Client: The target is dihydrofolate reductase from Spiroplasma: MISLIWAQTKNNVIGKNNSLPWNIKKEMQHFVDYTRGKDVLMGRNTFDSLKKKPLPNRKNIVITSRPLELEYNEIVIYNNLNNVLNEYKKIDKELVVIGGAQIFNEAMKYADKLVVSIINNNYDGNVFFPDWNKEDFNLIKKNECEEFTIYVYERK

The starting minibinder is: QELTEEQIIAIQDELLIAFMLDHDTDEEFEEAIERVAELIKEFGVFDDEDEIYELAKELYEEEN

Predicted complex (target, then binder):
């Protein structure tokens, strides 16, 4: 089973210069709670941007053709995104895709579930979430918080 | 007494939130240490507040 988790502004901003343009504790807590104990998939740029890496208590899967400078016991490297996505489509284990924009764009066609935080305030940025067809998904849950709203979608 | 594995995981996730929020001020670092101290206090393993605070500070520094 494949999930995408992300946070964005209303105008689809997900990043600025390899970081988040906002600082919202409750939204980060949601990300940490959702991903805890799960397998997480990310591109190399997202991995390099993490302030604490690998993410503890999670299996970190990094898509890159470049070797990491150090090997970590908690990191698994693949150079073919589609192979990993096809594997997790066939098993009853959740793979959580955490970014970046290129990885989200390619993973969207495999996604069974979307966990989307919409940030209430506007923030400028230069990385955007790719276009996706909302008609392919049903909204199954909406959780309103003070600074953001969480929407959960499942593929039809 | 010693913290359980589950209690250590909870502390690590609290620290992960703090690190990912990209905080820069002494006040934000102190808030993170205070949140960890409160979490340790809630576990009920330690009674001495000074000992709890020093443990929270030590764990913060080890994860940094």
């Amino acid at each position: 089973m494949i999930s995408l988790i992300w946070a964005q502004t209303k105008n689809n901003v997900i990043g600025k210069n390899n970081s988040l343009p906002w600082n919202i504790k409750k939204e980060m807590q949601h990300f940490v709670d959702y991903t805890r104990g799960k397998d997480v998939l990310m591109g190399r740029n997202t991995f390099d941007s993490l302030k604490k890496k690998p993410l503890p208590n999670r299996k970190n899967i990094v898509i890159t053709s470049r070797p990491l400078e150090l090997e970590y016991n908690e990191i698994v490297i693949y150079n073919n995104l589609n192979n990993v996505l096809n594997e997790y489509k066939k098993i009853d284990k959740e793979l959580v895709v955490i970014g970046g924009a290129q990885i989200f764009n390619e993973a969207m066609k495999y996604a069974d579930k979307l966990v989307v935080s919409i940030i209430n305030n506007n923030y400028d940025g230069n990385v955007f979430f790719p276009d996706w067809n909302k008609e392919d998904f049903n909204l199954i849950k909406k959780n309103e918080c003070e600074e953001f709203t969480i929407y959960v979608y499942e593929r039809k | 007494q010693e913290l359980t594995e589950e209690q250590i995981i909870a502390i690590q996730d609290e620290l992960l939130i703090a690190f990912m929020l990209d905080h820069d001020t002494d006040e934000e670092f102190e808030e993170a240490i205070e949140r960890v101290a409160e979490l340790i206090k809630e576990f009920g393993v330690f009674d001495d507040e000074d000992e709890i605070y020093e443990l929270a500070k030590e764990l913060y520094e080890e994860e940094n």

Consultant: All structures and binding effects here are computed, not measured, and would need confirming by experiment.

Client: Does E14D/L21P in the binder weaken or strengthen binding to the target?

Consultant: It weakens predicted binding greatly, leaving no reliable bound structure. Both positions lie in the binder's first helix. E14 only grazes target K25, but L21 rests against target N23, K25 and M28, and its backbone hydrogen-bonds to that N23. Proline lacks a backbone NH and could distort the helix end, though the shorter D14 may share the blame.

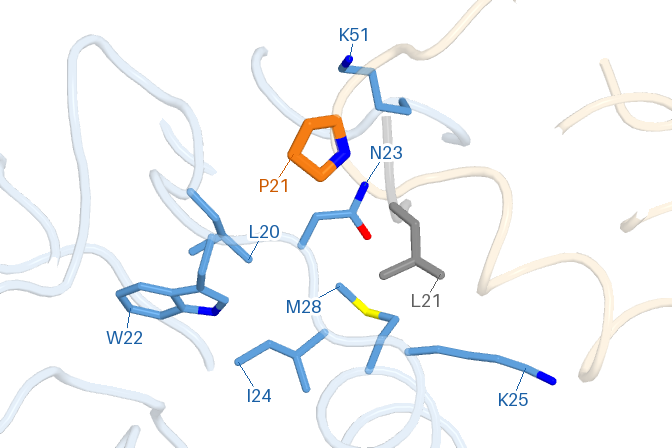
L21P laid onto the earlier pose near target N23, K25 and M28, with the old side chain gray, the new one orange and target residues blue. Only one of the repeated predictions is pictured each time, with dashes for its possible hydrogen bonds; the text follows the consensus of the predictions, so the two can differ.

Client: If we make D13Y, do we lose affinity?

Consultant: Yes, predicted affinity falls sharply. Binder D13, in the first helix, sits against target V32 and R36 and forms salt bridges with R36 and R58. Tyrosine removes the charge and adds a large ring, which may not fit there. No convincing complex emerges.

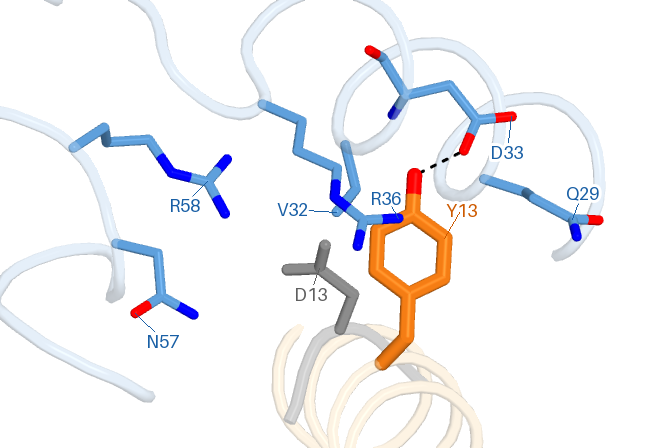
D13Y near target V32, R36 and R58.

Client: True or false: D13N/L16M strengthens binding.

Consultant: False; predicted binding gets much weaker, with no dependable pose. Asparagine keeps the size of D13 but cannot form its salt bridges. Binder L16 nestles among target V32, K52, L55 and P56, where flexible methionine may fit less snugly than branched leucine. Either change could be responsible.

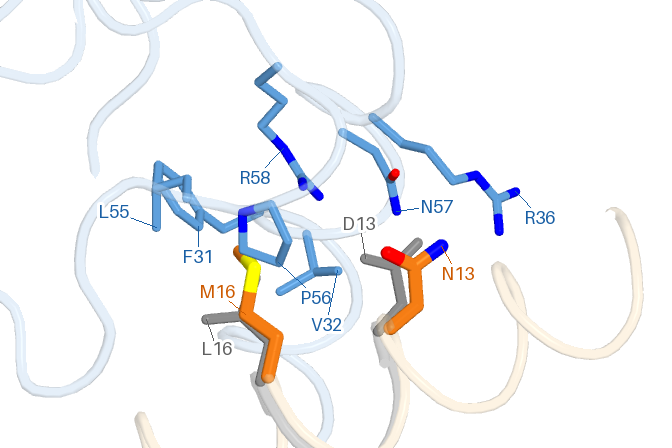
D13N/L16M near target V32, R36, L55, P56 and R58.

Client: We are deciding which designs to keep. Should L16A/L21F bind worse than the current lead?

Consultant: Yes, far worse in the predictions, which find no settled pose. Alanine removes most of the side chain touching target V32, L55 and P56, while phenylalanine adds bulk beside target N23, K25 and M28. A gap, crowding or both could explain it.

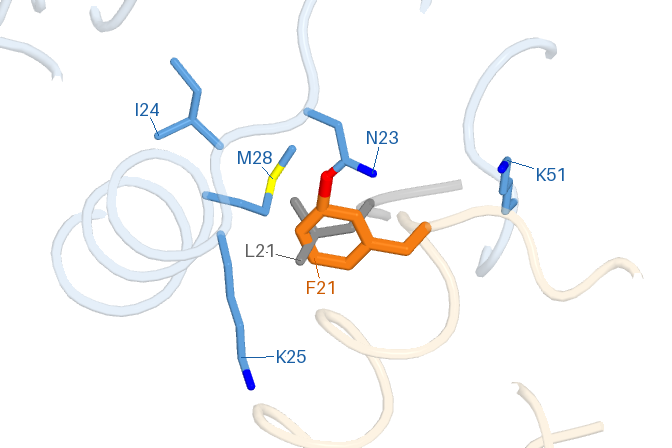
L21F near target N23, K25 and M28.

Client: Would D13F/L16F bind better or worse than the current lead?

Consultant: Much worse, as modelled, and its placement is uncertain. The D13 salt bridges are given up, and two rigid rings arrive a helical turn apart, both where the binder meets target V32. Crowding is plausible, but I cannot assign it to one ring.

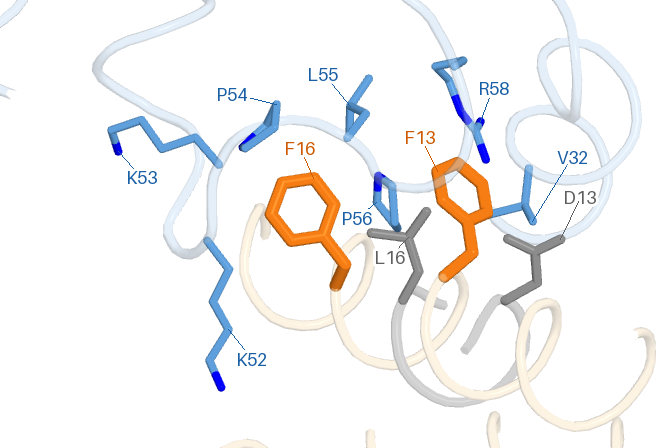
D13F/L16F near target V32, L55, P56 and R58.

Client: Does E14D/R35L weaken or strengthen binding?

Consultant: It weakens computed binding severely, with no trustworthy pose. Binder R35, in the second helix, touches target K25 despite their shared positive charge, so removing that charge might seem helpful. The contacts don't explain the loss. Both poor variants with E14D carry another change, so aspartate's modest helix propensity is only a suspect.

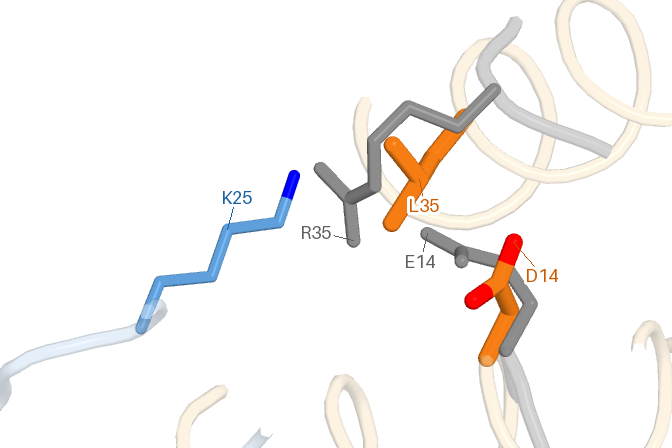
E14D/R35L near target K25.

Client: If we make Q12V, do we lose affinity?

Consultant: No, predicted affinity is about the same. Binder Q12, in the first helix, hydrogen-bonds to target N57, whereas valine leans on neighboring P56. The nonpolar contact may offset the lost bond. The starting design remains the current lead.

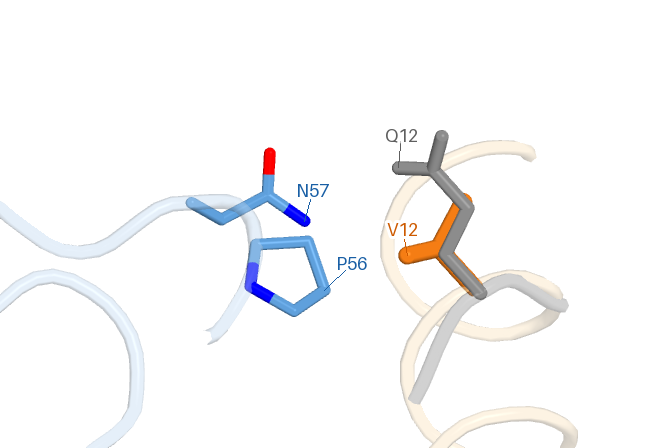
Q12V near target P56 and N57.

Client: True or false: D13W strengthens binding.

Consultant: False; modelled binding gets far weaker, and no clear pose is found. Tryptophan sacrifices the salt bridges to target R36 and R58, as tyrosine does, and is larger still. The site beside target V32 seems to have little room for rings.

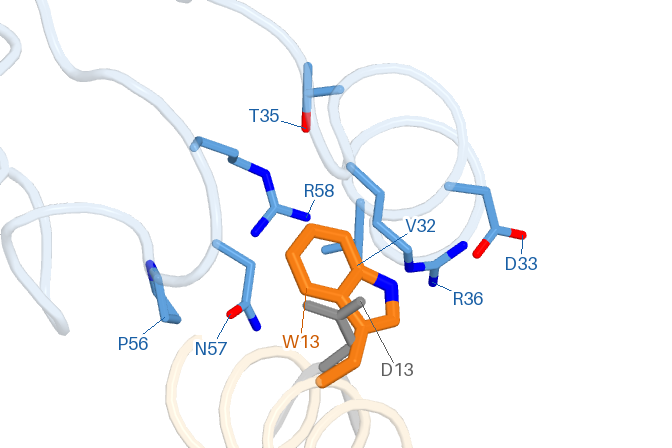
D13W laid onto the earlier pose near target V32, R36 and R58.

Client: Should the E30D variant bind worse than the current lead?

Consultant: No, it should bind about the same. Position 30 is in the binder's second helix, and neither side chain makes lasting contact with the target. Shortening it while keeping its charge apparently matters little, and we retain E30.

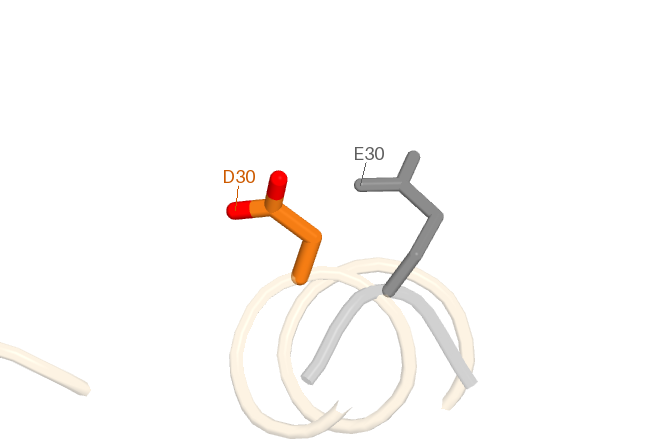
E30D, with no target residue close enough to be drawn.

Client: Would I17V/D22G bind better or worse than the current lead?

Consultant: Better, by prediction, so it becomes the current lead. In the first helix, I17 touches target K25, M28, Q29 and V32; the smaller valine keeps all but K25 in this model. In the following loop, D22 forms a salt bridge with target K51, which glycine only brushes. Lost contacts don't explain a gain. Perhaps valine fits more easily or glycine lets the loop relax, but their effects are not separated.

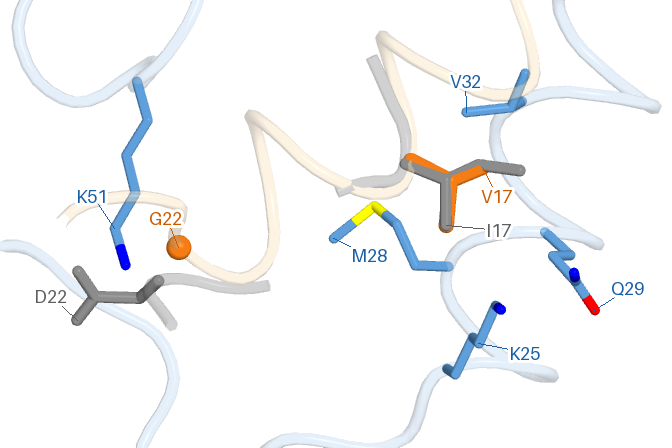
I17V/D22G near target K25, M28, Q29, V32 and K51.

Client: Does I9N weaken or strengthen binding?

Consultant: It weakens predicted binding. In the current lead, I9 of the first helix lightly touches target R36 and N57; asparagine keeps just a faint contact with N57. Losing nonpolar surface or helix stability could be the cost, though such light contacts offer little evidence. I9 stays.

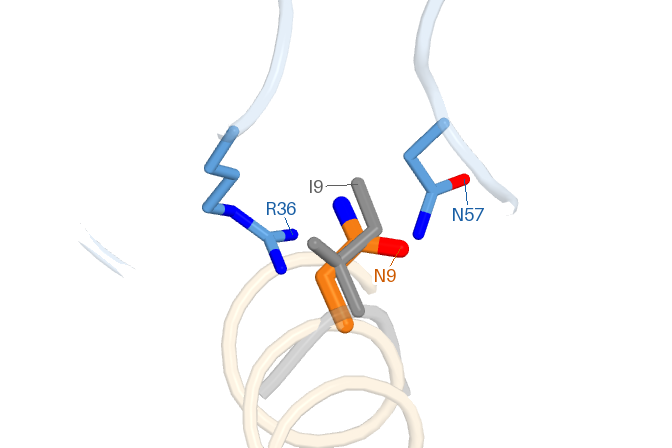
I9N near target R36 and N57.

Client: If we make D13T/F29K, do we lose affinity?

Consultant: No, we gain predicted affinity, and both substitutions carry forward. T13 keeps the contact with target V32 but gives up the salt bridges to R36 and R58. Binder Q12 switches its hydrogen bond from target N57 to R36, and binder I9 settles against R36 too. Binder M20 gains contact with target K52, while binder L16 loses L55.

So the charge at 13 is dispensable in this setting, which suggests that bulk contributes to the aromatic losses. Position 29, in the second helix, has no sustained target contact as phenylalanine or lysine, but could act through the fold, so threonine cannot take sole credit.

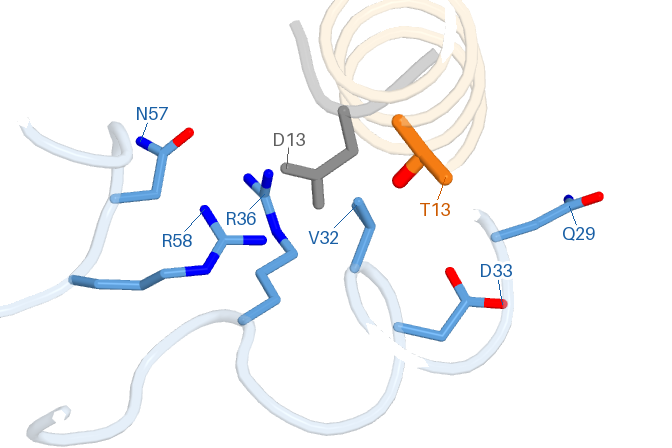
D13T near target V32, R36 and R58.

Client: True or false: Q12W/R35Y strengthens binding.

Consultant: False; computed binding gets much weaker, with no credible pose. Tryptophan replaces the glutamine that now hydrogen-bonds to target R36, and tyrosine replaces the arginine near target K25. Losing that bond or accommodating either ring could outweigh any relief of charge repulsion.

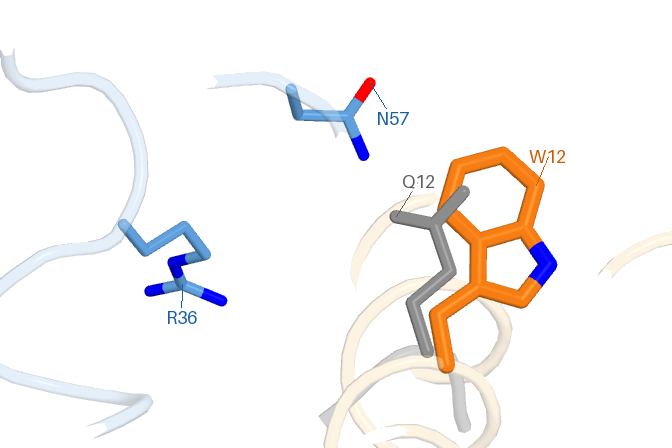
Q12W near target R36 and N57.

Client: Should the Q12N variant bind worse than the current lead?

Consultant: Yes, it is expected to bind far worse. Asparagine has the same amide as glutamine but is one carbon shorter, and it loses the hydrogen bond to target R36 without finding another steady partner. Reach appears to matter. Valine's tolerance here comes from the starting design, where Q12 bonds to N57 instead, so it may not transfer.

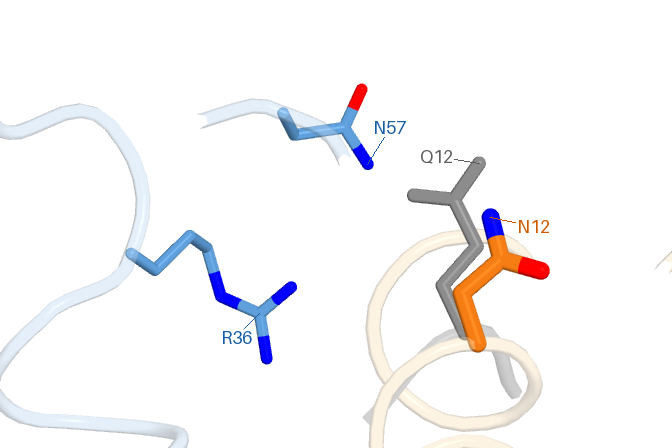
Q12N near target R36 and N57.

Client: Would D24R bind better or worse than the current lead?

Consultant: Better in the predictions, making it the current lead. D24, in the binder's loop, has no stable target contact. Arginine hydrogen-bonds to the backbone of target K51, while a backbone hydrogen bond from binder L21 to K51 disappears. A positive residue near lysine looks unpromising, but its length and donor groups probably suit it to reaching a backbone carbonyl.

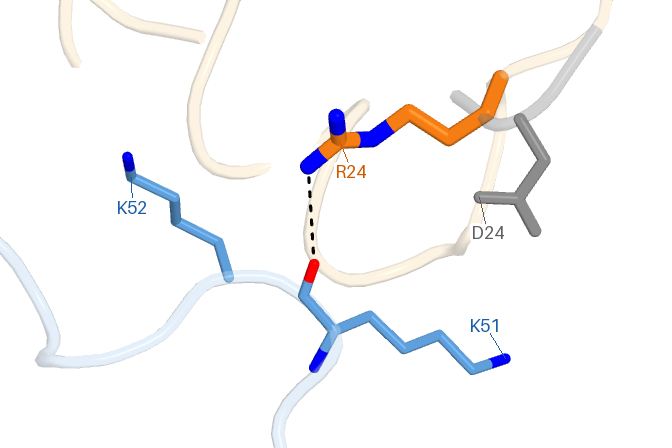
D24R near target K51 and K52.

Client: Does H23N weaken or strengthen binding?

Consultant: It strengthens predicted binding, and we keep it. The binder's loop residue H23 hydrogen-bonds to target N23. Its asparagine replacement bonds to target K51 instead, and the backbone of binder G22 gains a hydrogen bond to K51 as well. The compact amide may help the loop gather around that lysine.

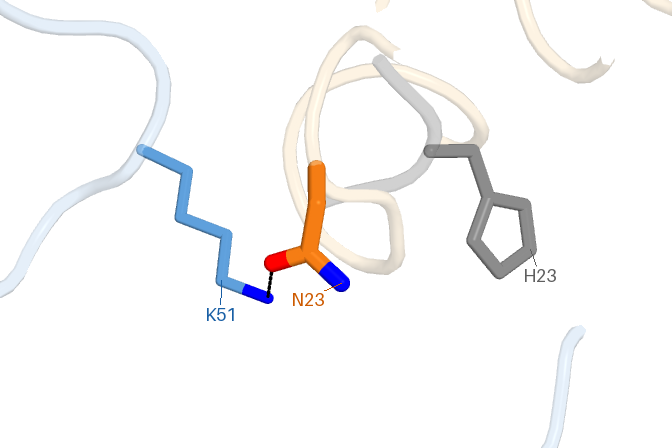
H23N near target K51, with the old binder laid onto the new pose.

Client: Which design is best overall?

Consultant: The one carrying D13T/I17V/D22G/H23N/D24R/F29K, which has a confidently modelled interface and is predicted to bind far better than the start.

Its sequence is: QELTEEQIIAIQTELLVAFMLGNRTDEEKEEAIERVAELIKEFGVFDDEDEIYELAKELYEEEN

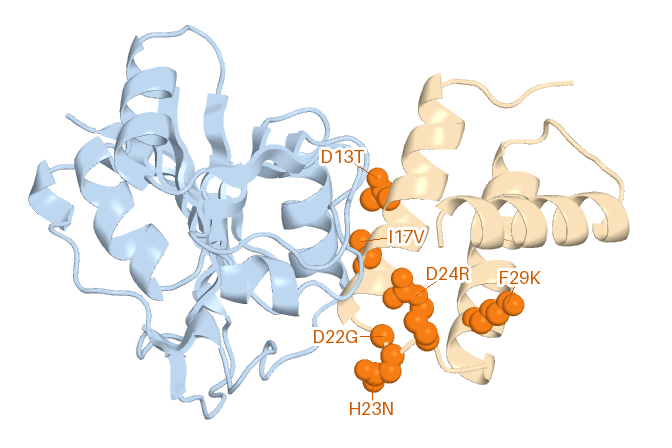
The final complex, with the target pale blue, the binder pale orange and side chains that differ from the start as orange spheres.

Client: What does this target want from a binder?

Consultant: The predictions favor a helix with medium-sized nonpolar side chains along the target's M28 and V32 surface. Binder L16 meets target V32, K52 and P56; V17 meets K25, M28, Q29 and V32; M20 meets M28, K52 and L55; and L21 meets N23, K25 and M28. Binder F19 also rests on target K52, though neither it nor M20 is varied here.

Toward target R36, they favor a nonpolar residue at binder position 9 and glutamine's reach at 12, with a compact threonine at 13 against target V32. Binder E14 supplies a salt bridge to target K25. In the binder's loop, they favor G22, N23 and R24, which hydrogen-bond to target K51, while the backbone of binder E63 and N64 bonds to target K52.

They disfavor aromatic rings at binder position 13 and asparagine at 9 or 12. Every variant altering L16, L21, E14 or R35 also fares badly, but only paired substitutions test those positions, so keeping them is a precaution. Although this site is rich in lysine and arginine, the predictions favor good fit and well-placed hydrogen bonds over simply keeping acidic side chains on the binder.